# Single replacements in a minibinder against the molybdopterin synthase catalytic subunit

The target is the catalytic subunit of molybdopterin synthase from Alphaproteobacteria, an enzyme of molybdenum cofactor biosynthesis. The site considered here spans helices, strands and loops, and presents a mixture of aromatic, aliphatic and charged side chains.

Target sequence: MQPIIRLGGDTLDLQSLNRLVGHDPACGAVATFAGHVRASSDLTALELIHHPVLTERALERIGATAMTQFSLQALLIAHRYGRMPVGEPIVYIAATAAHRRAALDAVSFTIDVLKTEAPFWKREWRGENAVWIEPTSADQTASEQWMETTP

Starting minibinder, 92 residues: LLRLYRRLERVVRRELERRGVEVLSVEGPLPSSFEGRDMVGLAAKVRWKGKEREVDVNSIEGVPYNIVSAGITDEEFIRLVESVLEAAARQQ

Here is the predicted structure of the unmutated complex.
Amino acid sequence: MQPIIRLGGDTLDLQSLNRLVGHDPACGAVATFAGHVRASSDLTALELIHHPVLTERALERIGATAMTQFSLQALLIAHRYGRMPVGEPIVYIAATAAHRRAALDAVSFTIDVLKTEAPFWKREWRGENAVWIEPTSADQTASEQWMETTP
Amino acid sequence: LLRLYRRLERVVRRELERRGVEVLSVEGPLPSSFEGRDMVGLAAKVRWKGKEREVDVNSIEGVPYNIVSAGITDEEFIRLVESVLEAAARQQ
Repeated sequence: MQPIIRLGGDTLDLQSLNRLVGHDPACGAVATFAGHVRASSDLTALELIHHPVLTERALERIGATAMTQFSLQALLIAHRYGRMPVGEPIVYIAATAAHRRAALDAVSFTIDVLKTEAPFWKREWRGENAVWIEPTSADQTASEQWMETTP
Repeated sequence: LLRLYRRLERVVRRELERRGVEVLSVEGPLPSSFEGRDMVGLAAKVRWKGKEREVDVNSIEGVPYNIVSAGITDEEFIRLVESVLEAAARQQ
């Protein structure tokens, strides 16, 4: 009925998180997604900064919407913040439903909405040096497209 | 912090109401910080076109930097909320 939300600064334990979802024998589908810090060049860590109260509430609303829209039996959203070394998990999503399409679509929906509605401020670490990440030109263009949708 | 919040809340409420959004309640200040920079947030429960929605606003050092309608895929409402951010930013 309610989504399970886990927002924290500690390393995500994907095995323990998967067990939290549980299994209803009436539901034949489980879909999961895990996002990790991607290696690139000399990157050593990604850091996400957020407003702790507002971010948690945003995740709760996203989860509640997905539960209703896809008729899910269960949904878990776990999101990490703070400094995360390359290779570590950032986010884990698990959805259970009667059928696979609902579970898969719910995971996809949740990831897509998180990208636009979870307001993280981002910086990249290379050893002891940190660089704040600015939005790209593609991000700005995509946002402008959505603002021009109604005549 | 409280002075910054009161200004932010006043502007956000006004700009929402100007666009036909009924503000049901506003929670704040929601203080936080990062490396000595003050973060001030607010959370508004609103009604628009018969549906209850939630709108969150974040600011850093008094400058609003995002406004979020999480869990909402209504493009018209998202665009409305983004225009509130633009108007609130001009009130600097």

All structures and binding outcomes described here come from a prediction model, and none is measured. Each trial makes one replacement in the incumbent, the best design so far, and is judged against it. The starting design has no reliable placement on the target.

## Trial 1: S69P

Predicted affinity falls with S69P, in strand 5 of the binder. Proline removes the serine hydroxyl and the backbone amide hydrogen, and it restricts the shape of the chain. Neither design docks reliably, so contacts cannot explain the result. The starting design remains the incumbent.

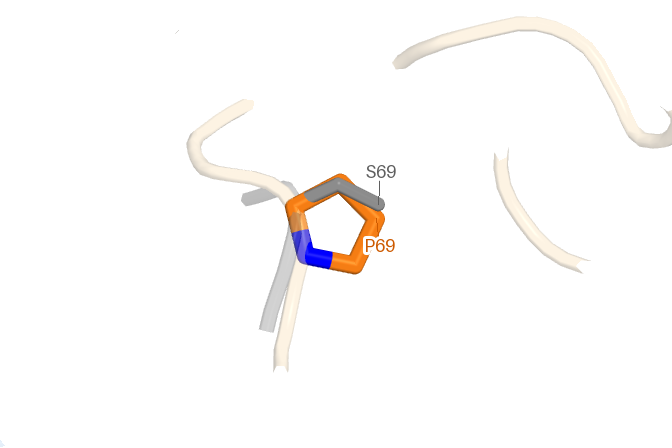
S69P with the old binder laid onto the new pose, the old side chain gray and the new one orange; target residues, blue in the close-ups, are too distant to be drawn here. Each close-up shows one of several predicted models, with close polar atoms joined by dashes; the text follows the consensus of the predictions, so the two can differ.

## Trial 2: R37P

R37P, in binder strand 3, is expected to reduce affinity and is not kept. The binding mode is uncertain with either residue. Proline can interrupt the hydrogen bonding between strands, so the cost may lie in the binder's own fold.

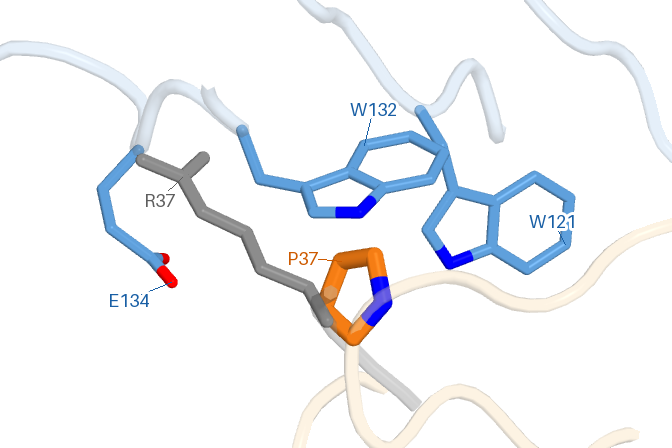
R37P with target W121, W132 and E134, the old binder laid onto the new pose.

## Trial 3: E35I

The E35I variant is expected to be a weaker binder than the incumbent. An acidic side chain in a binder loop becomes a branched hydrocarbon, which may suit a solvent-exposed position less well. With no dependable pose for either design, the loss cannot be traced to a contact, and the glutamate stays.

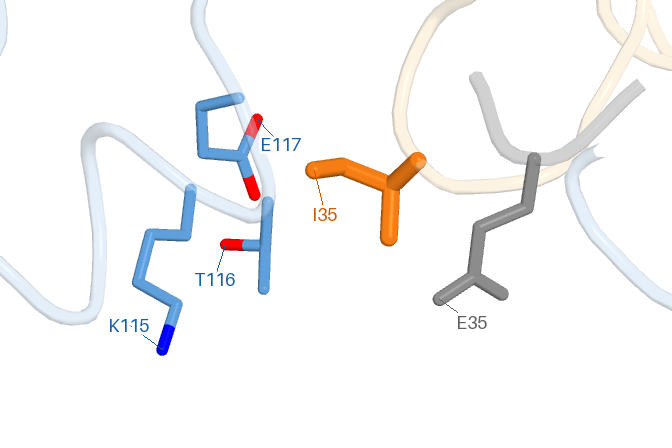
E35I with target K115, T116 and E117, the old binder laid onto the new pose.

## Trial 4: E82F

The modelled interaction gets weaker with E82F. This replacement puts an aromatic ring in place of a carboxylate on binder helix 2. Placement remains uncertain, so there is no evidence that the ring finds a partner, and the variant is set aside.

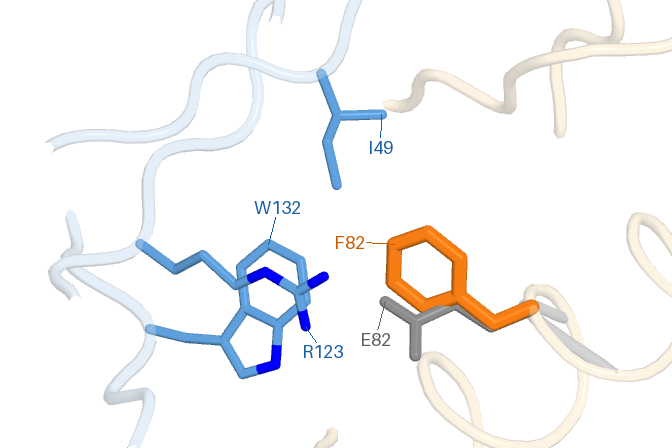
E82F with target I49, R123 and W132, the old binder laid onto the new pose.

## Trial 5: E86M

E86M, about a turn further along binder helix 2, is predicted to be damaging. Glutamate and methionine both suit helices, so the loss of charge is a more plausible cause than disruption of the helix. Neither complex is defined well enough to check this, and the incumbent is unchanged.

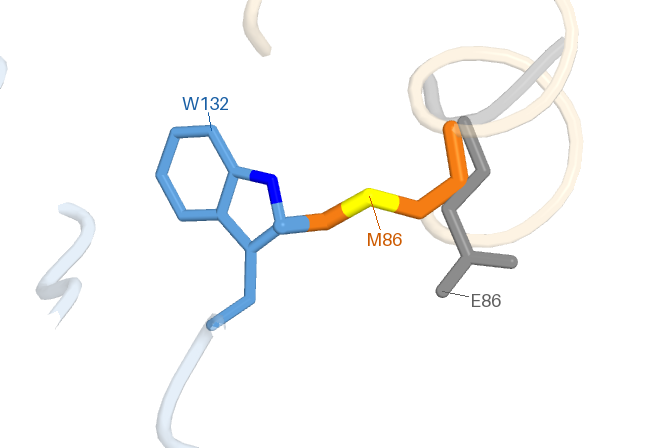
E86M with target W132, the old binder laid onto the new pose.

## Trial 6: L30Y

With L30Y, in binder strand 2, predicted affinity falls. Tyrosine is longer and flatter than leucine and ends in a polar hydroxyl. No trustworthy contacts are available to show which difference matters. The leucine is retained.

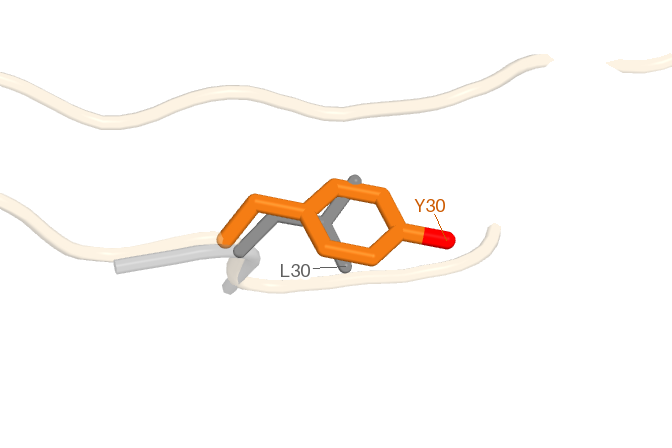
L30Y with the old binder laid onto the new pose and no target residue near enough to draw.

## Trial 7: E82M

E82M is expected to reduce affinity and is dropped. Docking is unresolved before and after the replacement. Flexible methionine and rigid phenylalanine both fare worse than glutamate at this position in binder helix 2, which suggests a preference for a charged or polar side chain.

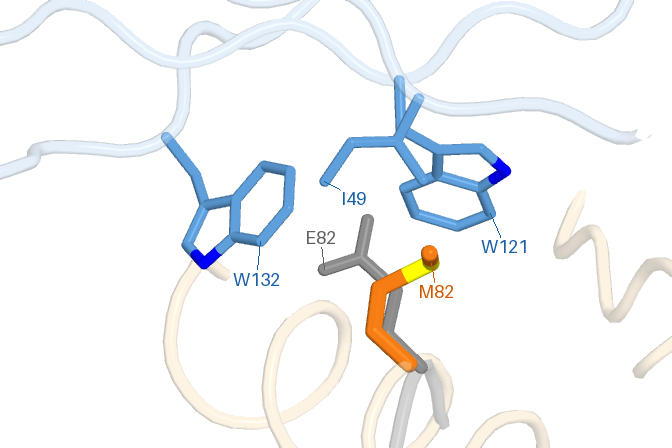
E82M with target I49, W121 and W132, the old binder laid onto the new pose.

## Trial 8: P64G

Predicted affinity rises sharply with P64G, in binder strand 5, and this variant becomes the incumbent. The binder now adopts a defined pose, in which its G64 only grazes target W121.

So slight a contact is unlikely to account for the gain, and a backbone effect is more plausible. Glycine restores an amide hydrogen and allows conformations that proline forbids, which may let the surrounding strand settle against the target.

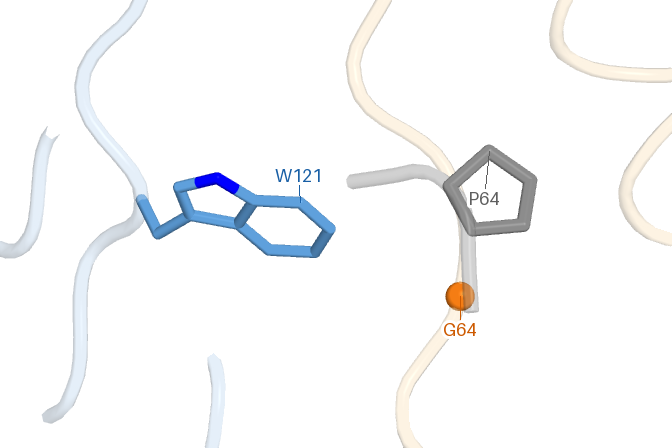
P64G with target W121, the old binder laid onto the new pose.

## Trial 9: F34Y

F34Y, in binder strand 2, is predicted to be damaging. In the incumbent, the phenylalanine rests against target I49, R123 and W132. Tyrosine keeps the contact with target I49 and forms a hydrogen bond to target E47, but loses the packing against R123 and W132. The new polar bond apparently does not repay that loss, so phenylalanine stays.

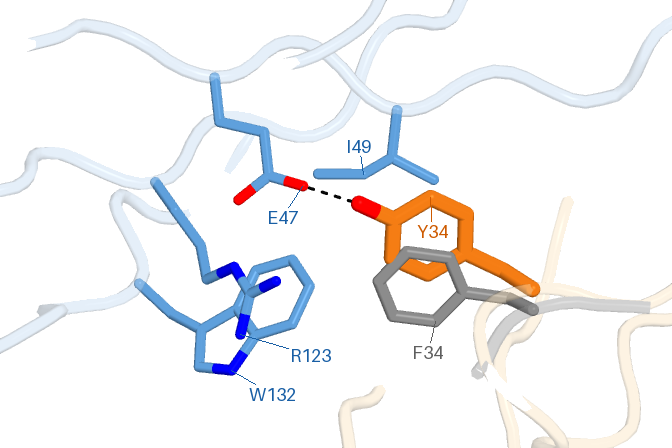
F34Y with target E47, I49, R123 and W132.

## Trial 10: N58R

The N58R variant is expected to be a much weaker binder and is not carried forward. N58, in binder strand 4, lies against target H51 and W121 and forms a hydrogen bond to the latter. With arginine, the binder can no longer be placed reliably. A long, charged side chain probably cannot fit where the compact amide provides both packing and hydrogen bonding.

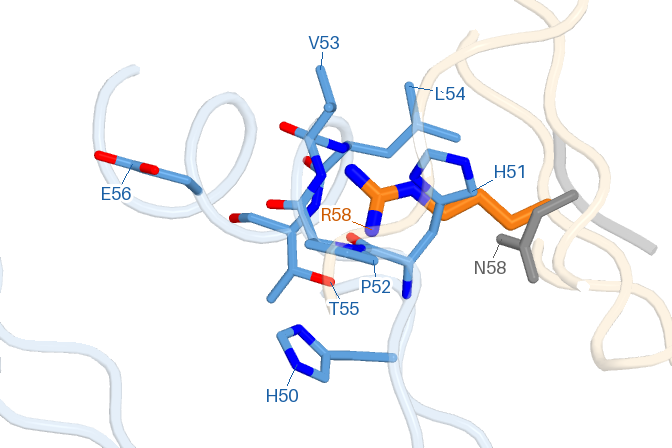
N58R with target H50 through E56, the variant laid onto the earlier design's pose.

## Trial 11: D74E

D74E is predicted to be tolerated, with essentially no change in affinity. D74, in a binder loop, sits close to the like charge of target E148, whereas the longer glutamate has no consistent target partner. The pose shifts, and binder I72 gains packing against target R61, I62 and T65. These changes look favorable, so the contacts do not explain the lack of benefit. The incumbent keeps D74.

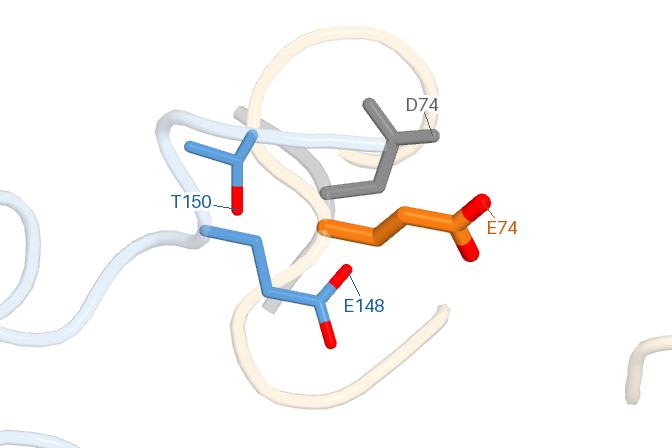
D74E with target E148 and T150.

## Trial 12: S69P

S69P, now made alongside P64G, is expected to enhance affinity greatly, and the double variant becomes the incumbent. Binder S69 forms a hydrogen bond to target E117, while the proline instead sits against target T116. Elsewhere, binder I72 gains packing with target F109 and V113, and binder L85 with target P135. The salt bridge from binder E54 to target R61 is lost.

The added nonpolar packing appears to outweigh the lost polar contacts, perhaps because proline steers the following loop toward the target. The same replacement lowers predicted affinity in trial 1, so its value depends on the residue at binder position 64.

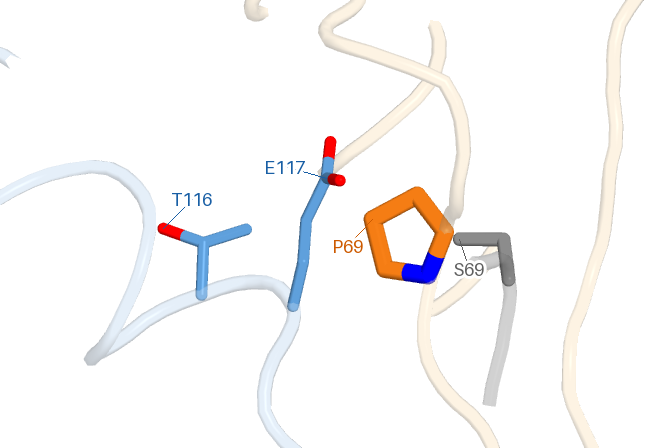
S69P with target T116 and E117.

## Trial 13: V57A

The modelled interaction gets far weaker with V57A. In binder strand 4, valine makes only marginal contact with target L54, and alanine makes none that persists. The pose moves, separating binder M39 from target H50 and binder V68 from target E117, and breaking the hydrogen bond from binder N66 to the backbone of target P119.

Valine's branched side chain favors strands, and it may support the sheet that presents these other residues. It is retained.

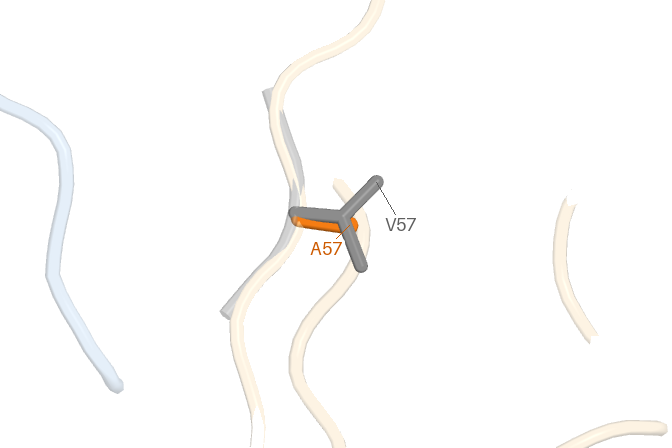
V57A with the old binder laid onto the new pose and no target residue near enough to draw.

## Trial 14: N66Y

Predicted affinity falls steeply with N66Y, and the incumbent stands. N66, in binder strand 5, forms hydrogen bonds to the backbone of target P119 and F120 while lying against target W121. The tyrosine variant has no dependable binding mode. Its bulky ring probably cannot reproduce the amide's close approach to the target main chain.

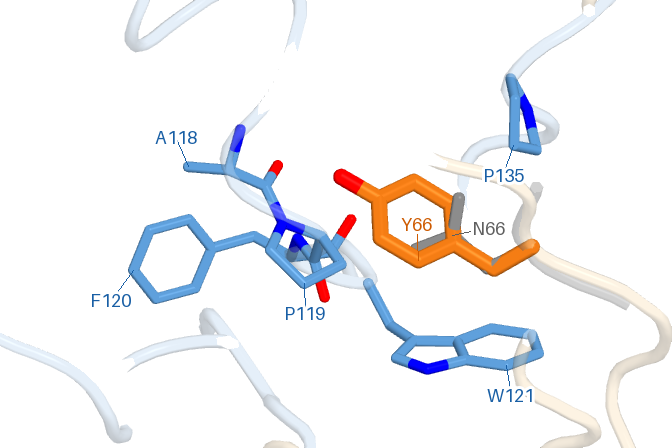
N66Y with target A118, P119, F120, W121 and P135, the variant laid onto the earlier design's pose.

## Trial 15: M39N

M39N, in binder strand 3, is expected to reduce affinity. Methionine lies along target H50 and H51. Asparagine exchanges this packing for a hydrogen bond to the backbone of target H50, and binder S32 gains contact with target P52. As with F34Y, the new hydrogen bond seems to be worth less than the packing it replaces, and the methionine is kept.

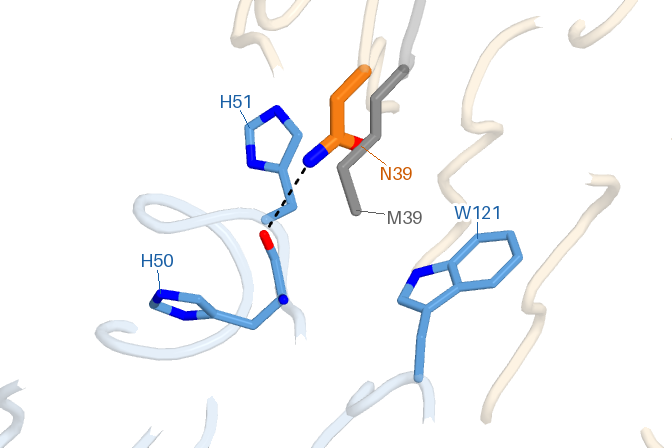
M39N with target H50, H51 and W121.

## Trial 16: A70L

The A70L variant is expected to be a weaker binder and is set aside. A70, in binder strand 5, only brushes target R61 and E117. Leucine makes fuller contact with target R61, but the neighboring binder P69 loses its packing against target T116. The extra bulk may prop this part of the strand away from the target.

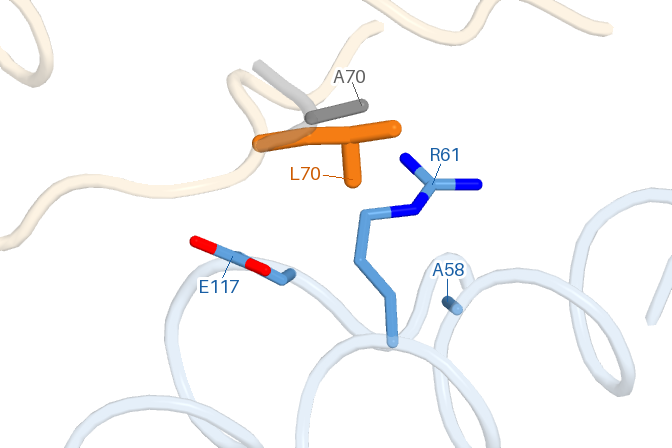
A70L with target A58, R61 and E117.

## Trial 17: Y65W

With Y65W, in binder strand 5, the modelled interaction gets weaker. Both rings make only glancing contact with target W121, and in the variant binder S32 gains packing against target P52. These contacts do not account for the decline. The incumbent keeps its tyrosine.

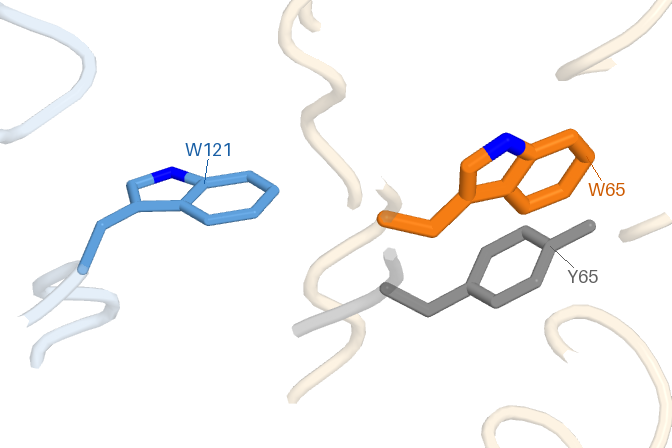
Y65W with target W121.

## The design with P64G and S69P

The best design overall carries P64G and S69P. It is expected to be a much stronger binder than the starting design, and its interface is predicted with confidence.

Final sequence: LLRLYRRLERVVRRELERRGVEVLSVEGPLPSSFEGRDMVGLAAKVRWKGKEREVDVNSIEGVGYNIVPAGITDEEFIRLVESVLEAAARQQ

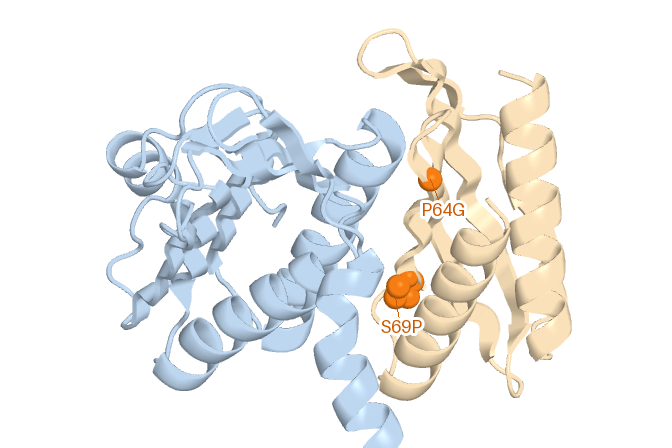
The whole final complex, with the target pale blue, the binder pale orange and the replacements P64G and S69P as orange spheres.

## What the predictions favor at this site

The predictions favor a binder whose strands lie closely around target W121 and the preceding loop. Compact amides suit binder positions 58 and 66, which form hydrogen bonds to target W121 and to the backbone of target P119 and F120, respectively. Binder I60 and V63 add nonpolar contact with the same tryptophan. Backbone shape appears central: glycine is favored at binder position 64 and, with that glycine present, proline at 69. In this arrangement, binder P69 and I78 meet target T116, and binder I72 meets target T65, F109 and V113.

Nonpolar packing is also favored at binder position 34, where phenylalanine covers target I49, R123 and W132, and at 39, where methionine covers target H50 and H51. Salt bridges join binder E27, E35 and D56 to target R57, R123 and R61, respectively, although no trial tests them in this pose.

The predictions disfavor large side chains at binder positions 58 and 66, extra bulk at 65 and 70, and exchanging packing for a hydrogen bond at 34 or 39. They also favor keeping binder V57, whose predicted importance far exceeds its slight contact with the target.